# Substitutions in a minibinder against an Austropuccinia psidii gag domain protein

The target is a retrotransposon gag domain-containing protein from Austropuccinia psidii MF-1, possibly just one domain of it.

Target sequence: MSYSEKEALKQLPEASSWAKFSGIGEYDHMELIDYIDGLFITVPSIPDHWITARLNTAFKGHASIWYTEMKEIHGRRNWPWGKSQIIQKYSNGT

Starting binder: SEDERISKEVIEIIKRILRRNPNLPDEAKKSLEKVAEALGAGETSDDAVMEKLRIYADFALDYAPIAKDAVEVEDKLVKLL

The two are predicted to dock like this:
Amino acid sequence: MSYSEKEALKQLPEASSWAKFSGIGEYDHMELIDYIDGLFITVPSIPDHWITARLNTAFKGHASIWYTEMKEIHGRRNWPWGKSQIIQKYSNGT
Amino acid sequence: SEDERISKEVIEIIKRILRRNPNLPDEAKKSLEKVAEALGAGETSDDAVMEKLRIYADFALDYAPIAKDAVEVEDKLVKLL
């Protein structure tokens, strides 16, 4: 294993502490996107798959069901792809 | 020790996962059991912990019925690094 990969993983916030997006309420999809984008800024050496493997924890309620279905159809892919899917699903043109 | 406490907590969470989810694929059950057994044997070197984390990333975090417990296990495993 790369020594830098271990150190990057240790710098991430605990996955259980991630804010959770449901598709309703004040925490909206752009705030979720900003949070995940922020993880890559905070830990710039983190391989994408350590973030995308944990993305289930960033969803709750109906959004969790939707995200699970998207993964069954398309796989995890990467964060840029996941970000575009969230925007497509939850954007109302604003 | 803190590492001993964390290892015991992870083992108990894995036991809970196995009890609550009898329908897990056999490969997933064996992987979870292997992680718990290795922790009980004291296999907590950084390389051993990274191997366990890769197992969780490949399977446990994507299986929705156990994802919450699997995230808790992963968070605690990272603390052993």

All structures and binding outcomes here are computed predictions, not laboratory measurements.

## 1. S31K

The first candidate puts lysine in place of S31, which sits in the binder's second helix and has no lasting contact with the target.

The substitution is predicted to be advantageous, and this candidate becomes the parent sequence. K31 lies near the target's R76, a like charge, which hardly explains the gain. The benefit may be indirect, since the binder's D58 now forms a salt bridge and a backbone hydrogen bond with R76.

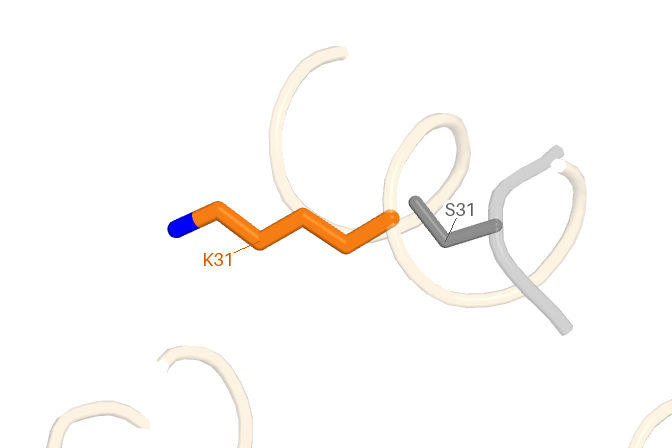
S31K, with no target residue near enough to draw; close-ups show the old side chain in gray, the new one in orange and target residues in blue. Here and below, any dashes link polar atoms that lie close in one sampled model; the text goes by what most predictions agree on, which may be fewer bonds.

## 2. A57N

In the binder's third helix, A57 rests against the target's W50. Here it becomes asparagine.

Computed binding goes up sharply, and N57 is carried forward. It keeps the W50 contact and hydrogen bonds to both the side chain and the backbone of the target's H49. A short amide can donate and accept hydrogen bonds, which probably lets it anchor the helix where a methyl group cannot.

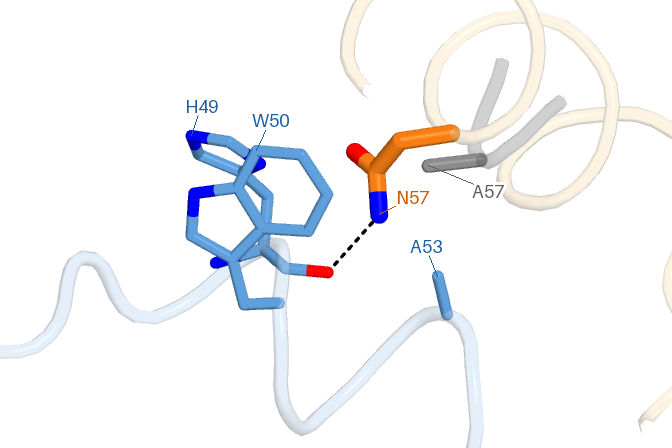
A57N beside the target's H49, W50 and A53.

## 3. N57L

Leucine replaces the binder's N57, which bonds to the target's H49 and lies against W50.

The calculation strongly disfavors this candidate, so N57 stays. No reliable binding arrangement emerges, leaving no new contacts to inspect. Leucine is similar in size to asparagine, but its side chain cannot hydrogen bond, suggesting that filling the space is not enough.

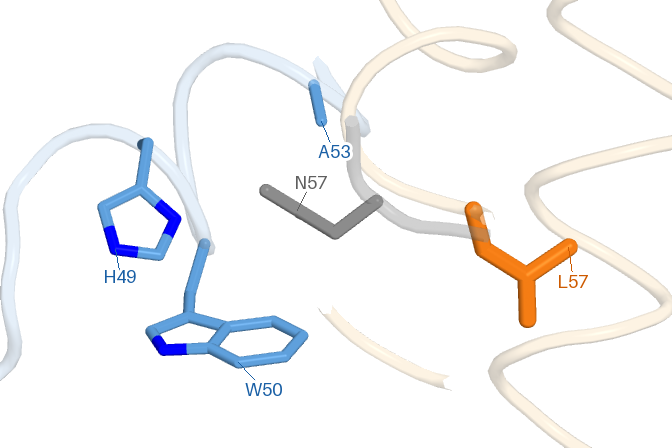
N57L laid onto the parent's pose, with the target's H49, W50 and A53.

## 4. V78I

V78, in the binder's fourth helix, touches the target's L9 and K10. Isoleucine adds one carbon.

The substitution is predicted to be tolerated, with no real gain, and the parent sequence keeps valine. I78 still meets L9 but no longer K10. Either branched hydrophobic residue seems adequate here.

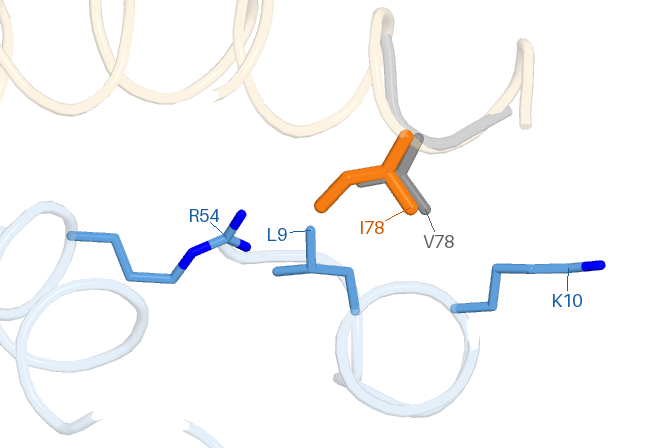
V78I near the target's L9, K10 and R54.

## 5. P65S

This candidate swaps serine for P65, which lies in the loop between the binder's third and fourth helices and contacts the target's T68.

Computed binding drops steeply, and proline is retained. S65 makes no consistent target contact. Farther away, the binder's N57 loses its bond to the target's H49 backbone, and its D58 lets go of the target's R76. Proline's rigid ring may hold the loop in a shape that positions the neighboring helix.

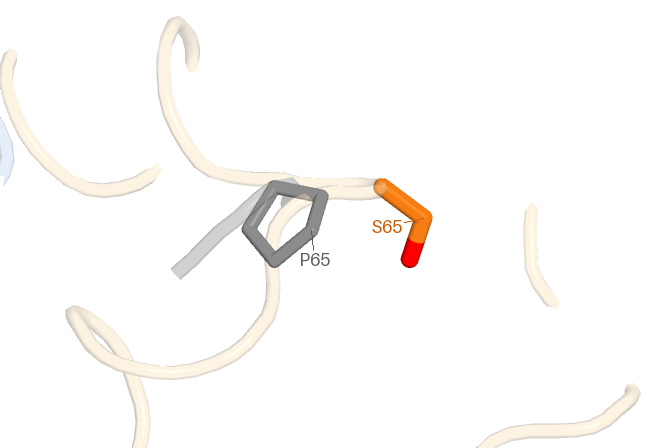
P65S with the old binder laid onto the new pose and no target residue near enough to draw.

## 6. D58Y

The binder's D58, in the third helix, forms a salt bridge and a backbone hydrogen bond with the target's R76. Tyrosine takes its place.

This is predicted to be very damaging and is dropped. Y58 only grazes R76, and the binder's N57 again loses its hold on the target's H49 backbone. A bulky, neutral ring is probably a poor replacement for a carboxylate facing arginine.

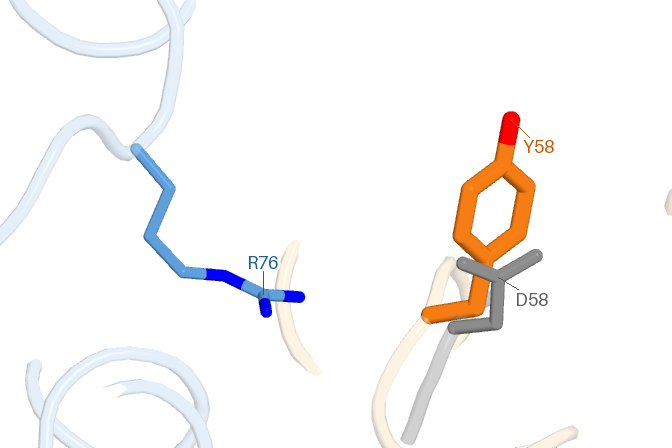
D58Y and the target's R76.

## 7. E74M

Methionine replaces E74, a residue in the binder's fourth helix that lies along the target's R54 and forms a salt bridge with it.

The calculation favors the change, and M74 enters the parent sequence. It contacts the target's A53 as well as R54, while the binder's D75 gains a hydrogen bond to the target's S16. The salt bridge appears dispensable, perhaps because an uncharged side chain can lie against this surface without the cost of stripping water from a charge.

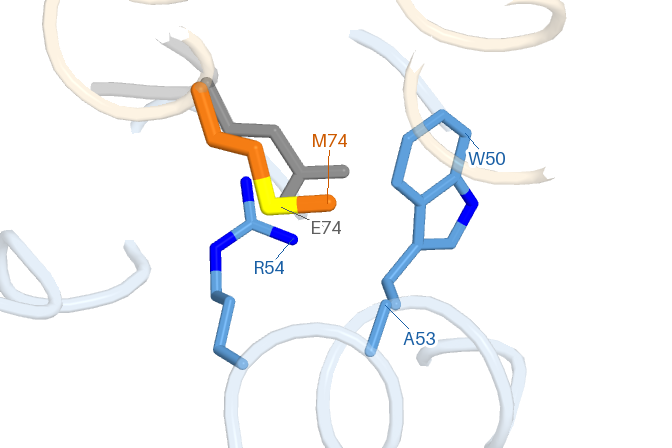
E74M with the target's W50, A53 and R54.

## 8. L61R

In the binder's third helix, L61 touches the target's H49, A53 and R76 and has a backbone hydrogen bond with K71. This candidate tries arginine.

Predicted binding falls a long way, so leucine remains. R61 keeps those contacts but brings a positive charge close to the target's R76. Repulsion is the likely cause.

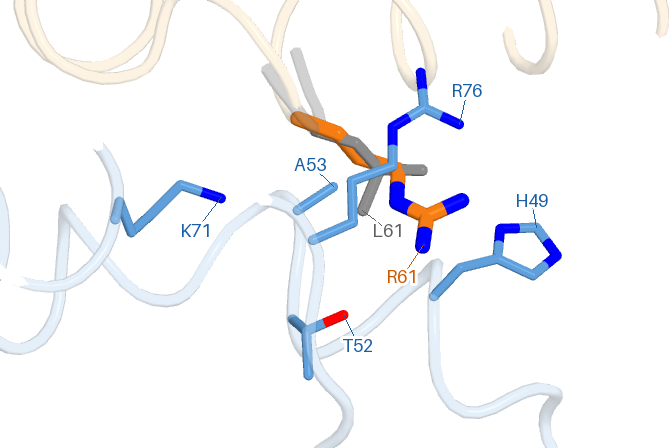
L61R among the target's H49, T52, A53, K71 and R76.

## 9. A60N, D75I, K79F and L81V

These binder substitutions arrive together. A60 only brushes the target's A53. D75 contacts the target's A15 and like-charged E14, and hydrogen bonds to S16 and the backbone of A15 and S16. K79 forms a salt bridge with E14, and the terminal L81 leans on the target's K6 and K10.

The combination is heavily disfavored by the calculation and is discarded. The binder finds no dependable placement. Losing the polar contacts of D75 and K79 is a plausible cause, but no single substitution can be blamed.

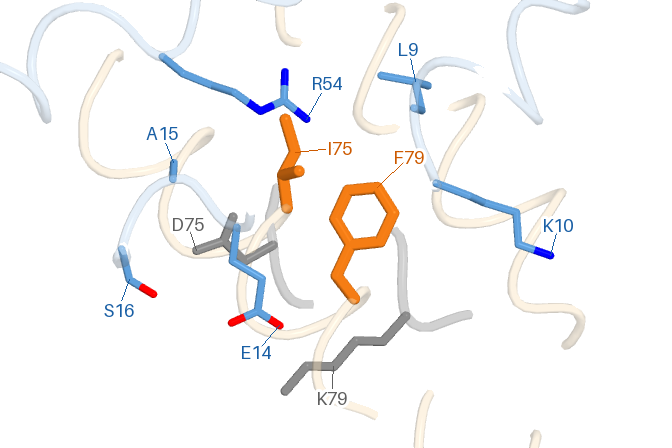
D75I and K79F laid onto the parent's pose, with target residues including E14, A15 and S16.

## 10. Y56L, V71A, V73I and M74Q

The binder's Y56 and V73 have no persistent target contacts. Its V71 touches the target's A15, and its M74 lies against the target's A53 and R54. All are replaced at once.

Computed binding goes up, and the whole set joins the parent sequence. L56 and I73 remain out of contact, A71 skims the target's A15, R54 and T57, and Q74, uncharged like methionine, stays against R54.

Elsewhere, the binder's N57 gains a hydrogen bond to the target's R54, and its A60 settles against the target's A53 and makes a backbone hydrogen bond with K71. The binder may be seated better, though the credit cannot be divided among the substitutions.

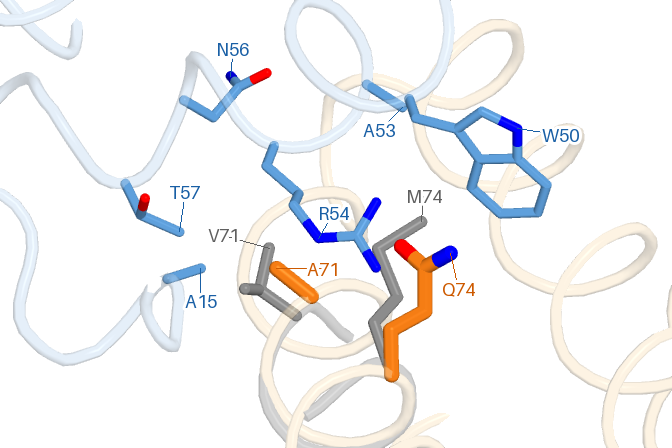
V71A and M74Q with target residues including A15, A53, R54 and T57.

## 11. L53T

L53, in the binder's third helix, sits against the target's W50. Threonine is smaller and more polar.

Computed binding is essentially unchanged, and the parent sequence keeps leucine. T53 still reaches W50, so this contact does not seem to require a large hydrophobic side chain.

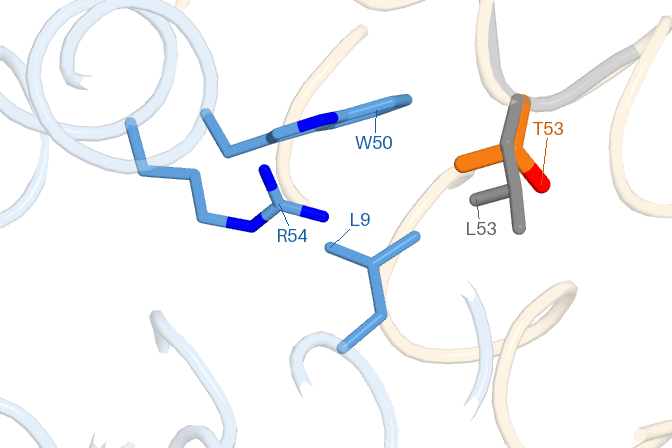
L53T near the target's L9, W50 and R54.

## 12. N57A

The binder's N57 now hydrogen bonds to the target's H49 and R54 while touching W50. This candidate restores the original alanine.

The reversal is predicted to be highly damaging and is not kept. A57 retains the W50 contact and makes a backbone hydrogen bond with the target's R76, but the bonds to H49 and R54 vanish. The amide appears to matter in this updated sequence too.

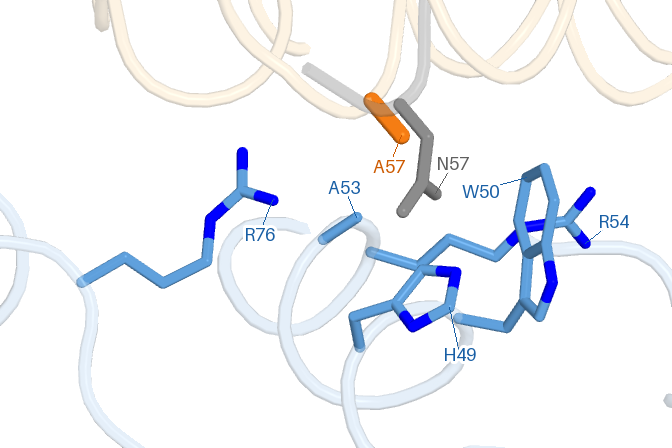
N57A with the target's H49, W50, A53, R54 and R76.

## 13. N57E

Glutamate is next to replace the binder's N57, the partner of the target's H49, W50 and R54.

The calculation disfavors it by a wide margin, leaving asparagine in place. E57 touches W50 and still bonds to the H49 side chain, but loses the bonds to the H49 backbone and R54. Polarity alone seems insufficient: glutamate is longer, and its carboxylate cannot donate a hydrogen bond.

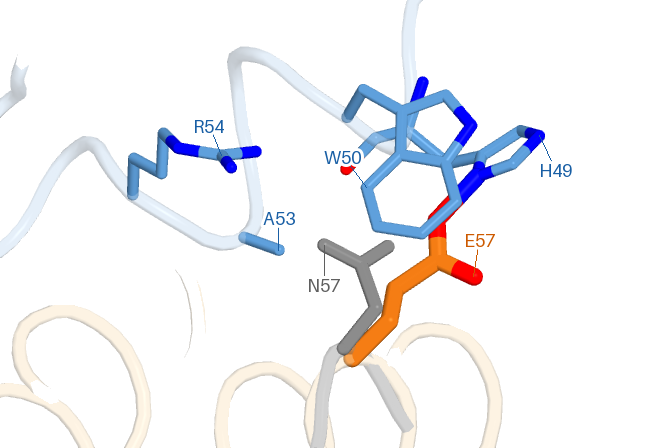
N57E with the target's H49, W50, A53 and R54.

## 14. L61E

The binder's L61, currently against the target's A53 and R76, becomes glutamate.

This is predicted to be tolerated but no better, so it is not adopted. E61 keeps both contacts and adds a hydrogen bond to the target's T52 and a salt bridge with K71, while the binder's A60 loses its bond to K71. Gains and losses may cancel. The contrast with arginine suggests that this basic patch accepts a negative charge much more readily than a positive one.

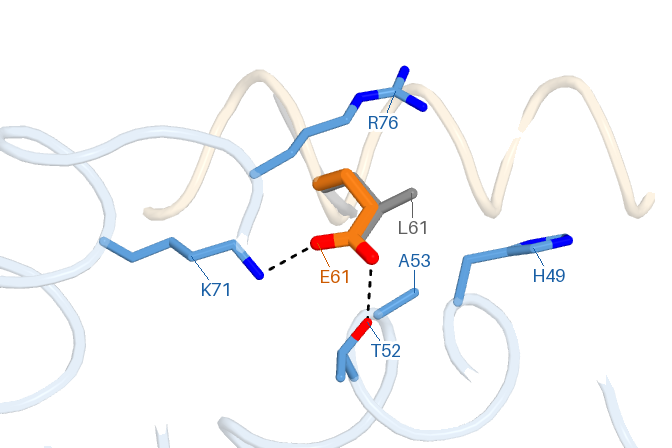
L61E among the target's H49, T52, A53, K71 and R76.

## 15. R54Q, N57K, P65W and L81E

The binder's own R54 forms a salt bridge with the target's E5 and touches W50, while its N57 bonds to the target's H49 and R54. Its P65 lightly contacts the target's E72, and its L81 rests on the target's K6 and K10. This candidate changes them all.

Computed binding goes down drastically, and none is carried forward. No trustworthy complex is obtained. The single substitutions at binder positions 57 and 65 make those sites suspects, but the effects cannot be separated.

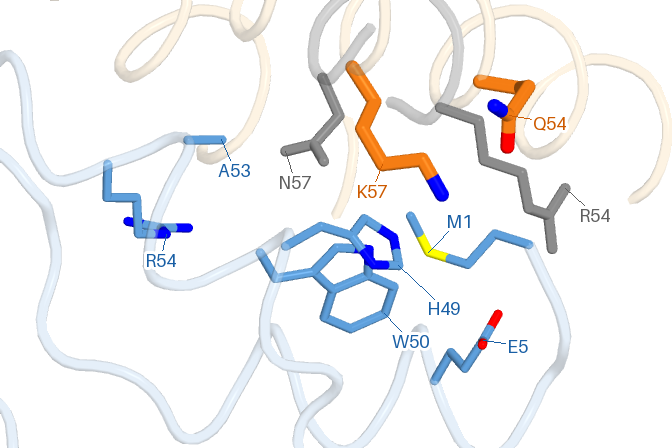
N57K and R54Q with target residues including E5, H49, W50 and R54.

## 16. A60F

Phenylalanine replaces A60, which sits in the binder's third helix against the target's A53 and has a backbone hydrogen bond with the target's K71.

A large loss of binding is predicted, and alanine stays. F60 has no stable target contact. The binder's N57 loses its bond to the target's R54, and its D58 loses the salt bridge with the target's R76. The ring is probably too large for the space and shifts the binder.

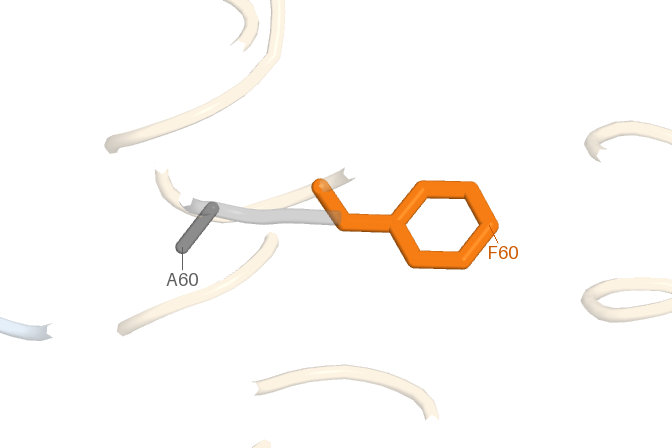
A60F with the old binder laid onto the new pose and no target residue near enough to draw.

## What this target wants from a binder

The best design is candidate 10, which carries S31K, Y56L, A57N, V71A, V73I and M74Q. It is predicted to bind far better than the starting binder, with a confidently modelled interface.

Final binder: SEDERISKEVIEIIKRILRRNPNLPDEAKKKLEKVAEALGAGETSDDAVMEKLRILNDFALDYAPIAKDAAEIQDKLVKLL

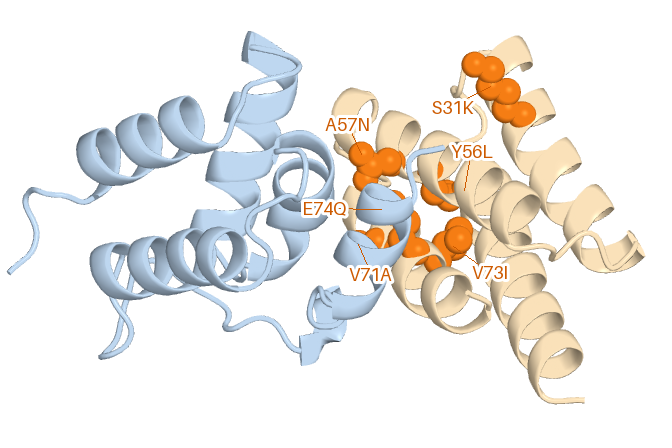
The final complex, with the target in pale blue, the binder in pale orange and side chains that differ from the start as orange spheres.

The predictions favor an interface built on the binder's third and fourth helices. The clearest preference is for asparagine at binder position 57, bonding to the target's H49 and R54 beside W50. Alanine, leucine and glutamate all fare much worse there.

Nearby on the binder, the calculations favor aspartate at 58 facing the target's R76, a small residue at 60 and proline at 65. Position 61 accepts leucine or glutamate, and uncharged side chains appear to suit 74. There is some latitude at 53 (leucine or threonine) and 78 (valine or isoleucine). The main things to avoid are positive charge at 61, aromatic bulk at 58 or 60, and loss of the loop proline.

The modelled interface also includes salt bridges from the binder's D46, R54, D62 and K79 to the target's K6, E5, R76 and E14, respectively. The binder's D75 bonds to the target's backbone at A15 and S16, and its M50 and L81 add hydrophobic contacts around the target's K6. None of these binder residues is changed on its own, so their individual importance remains uncertain.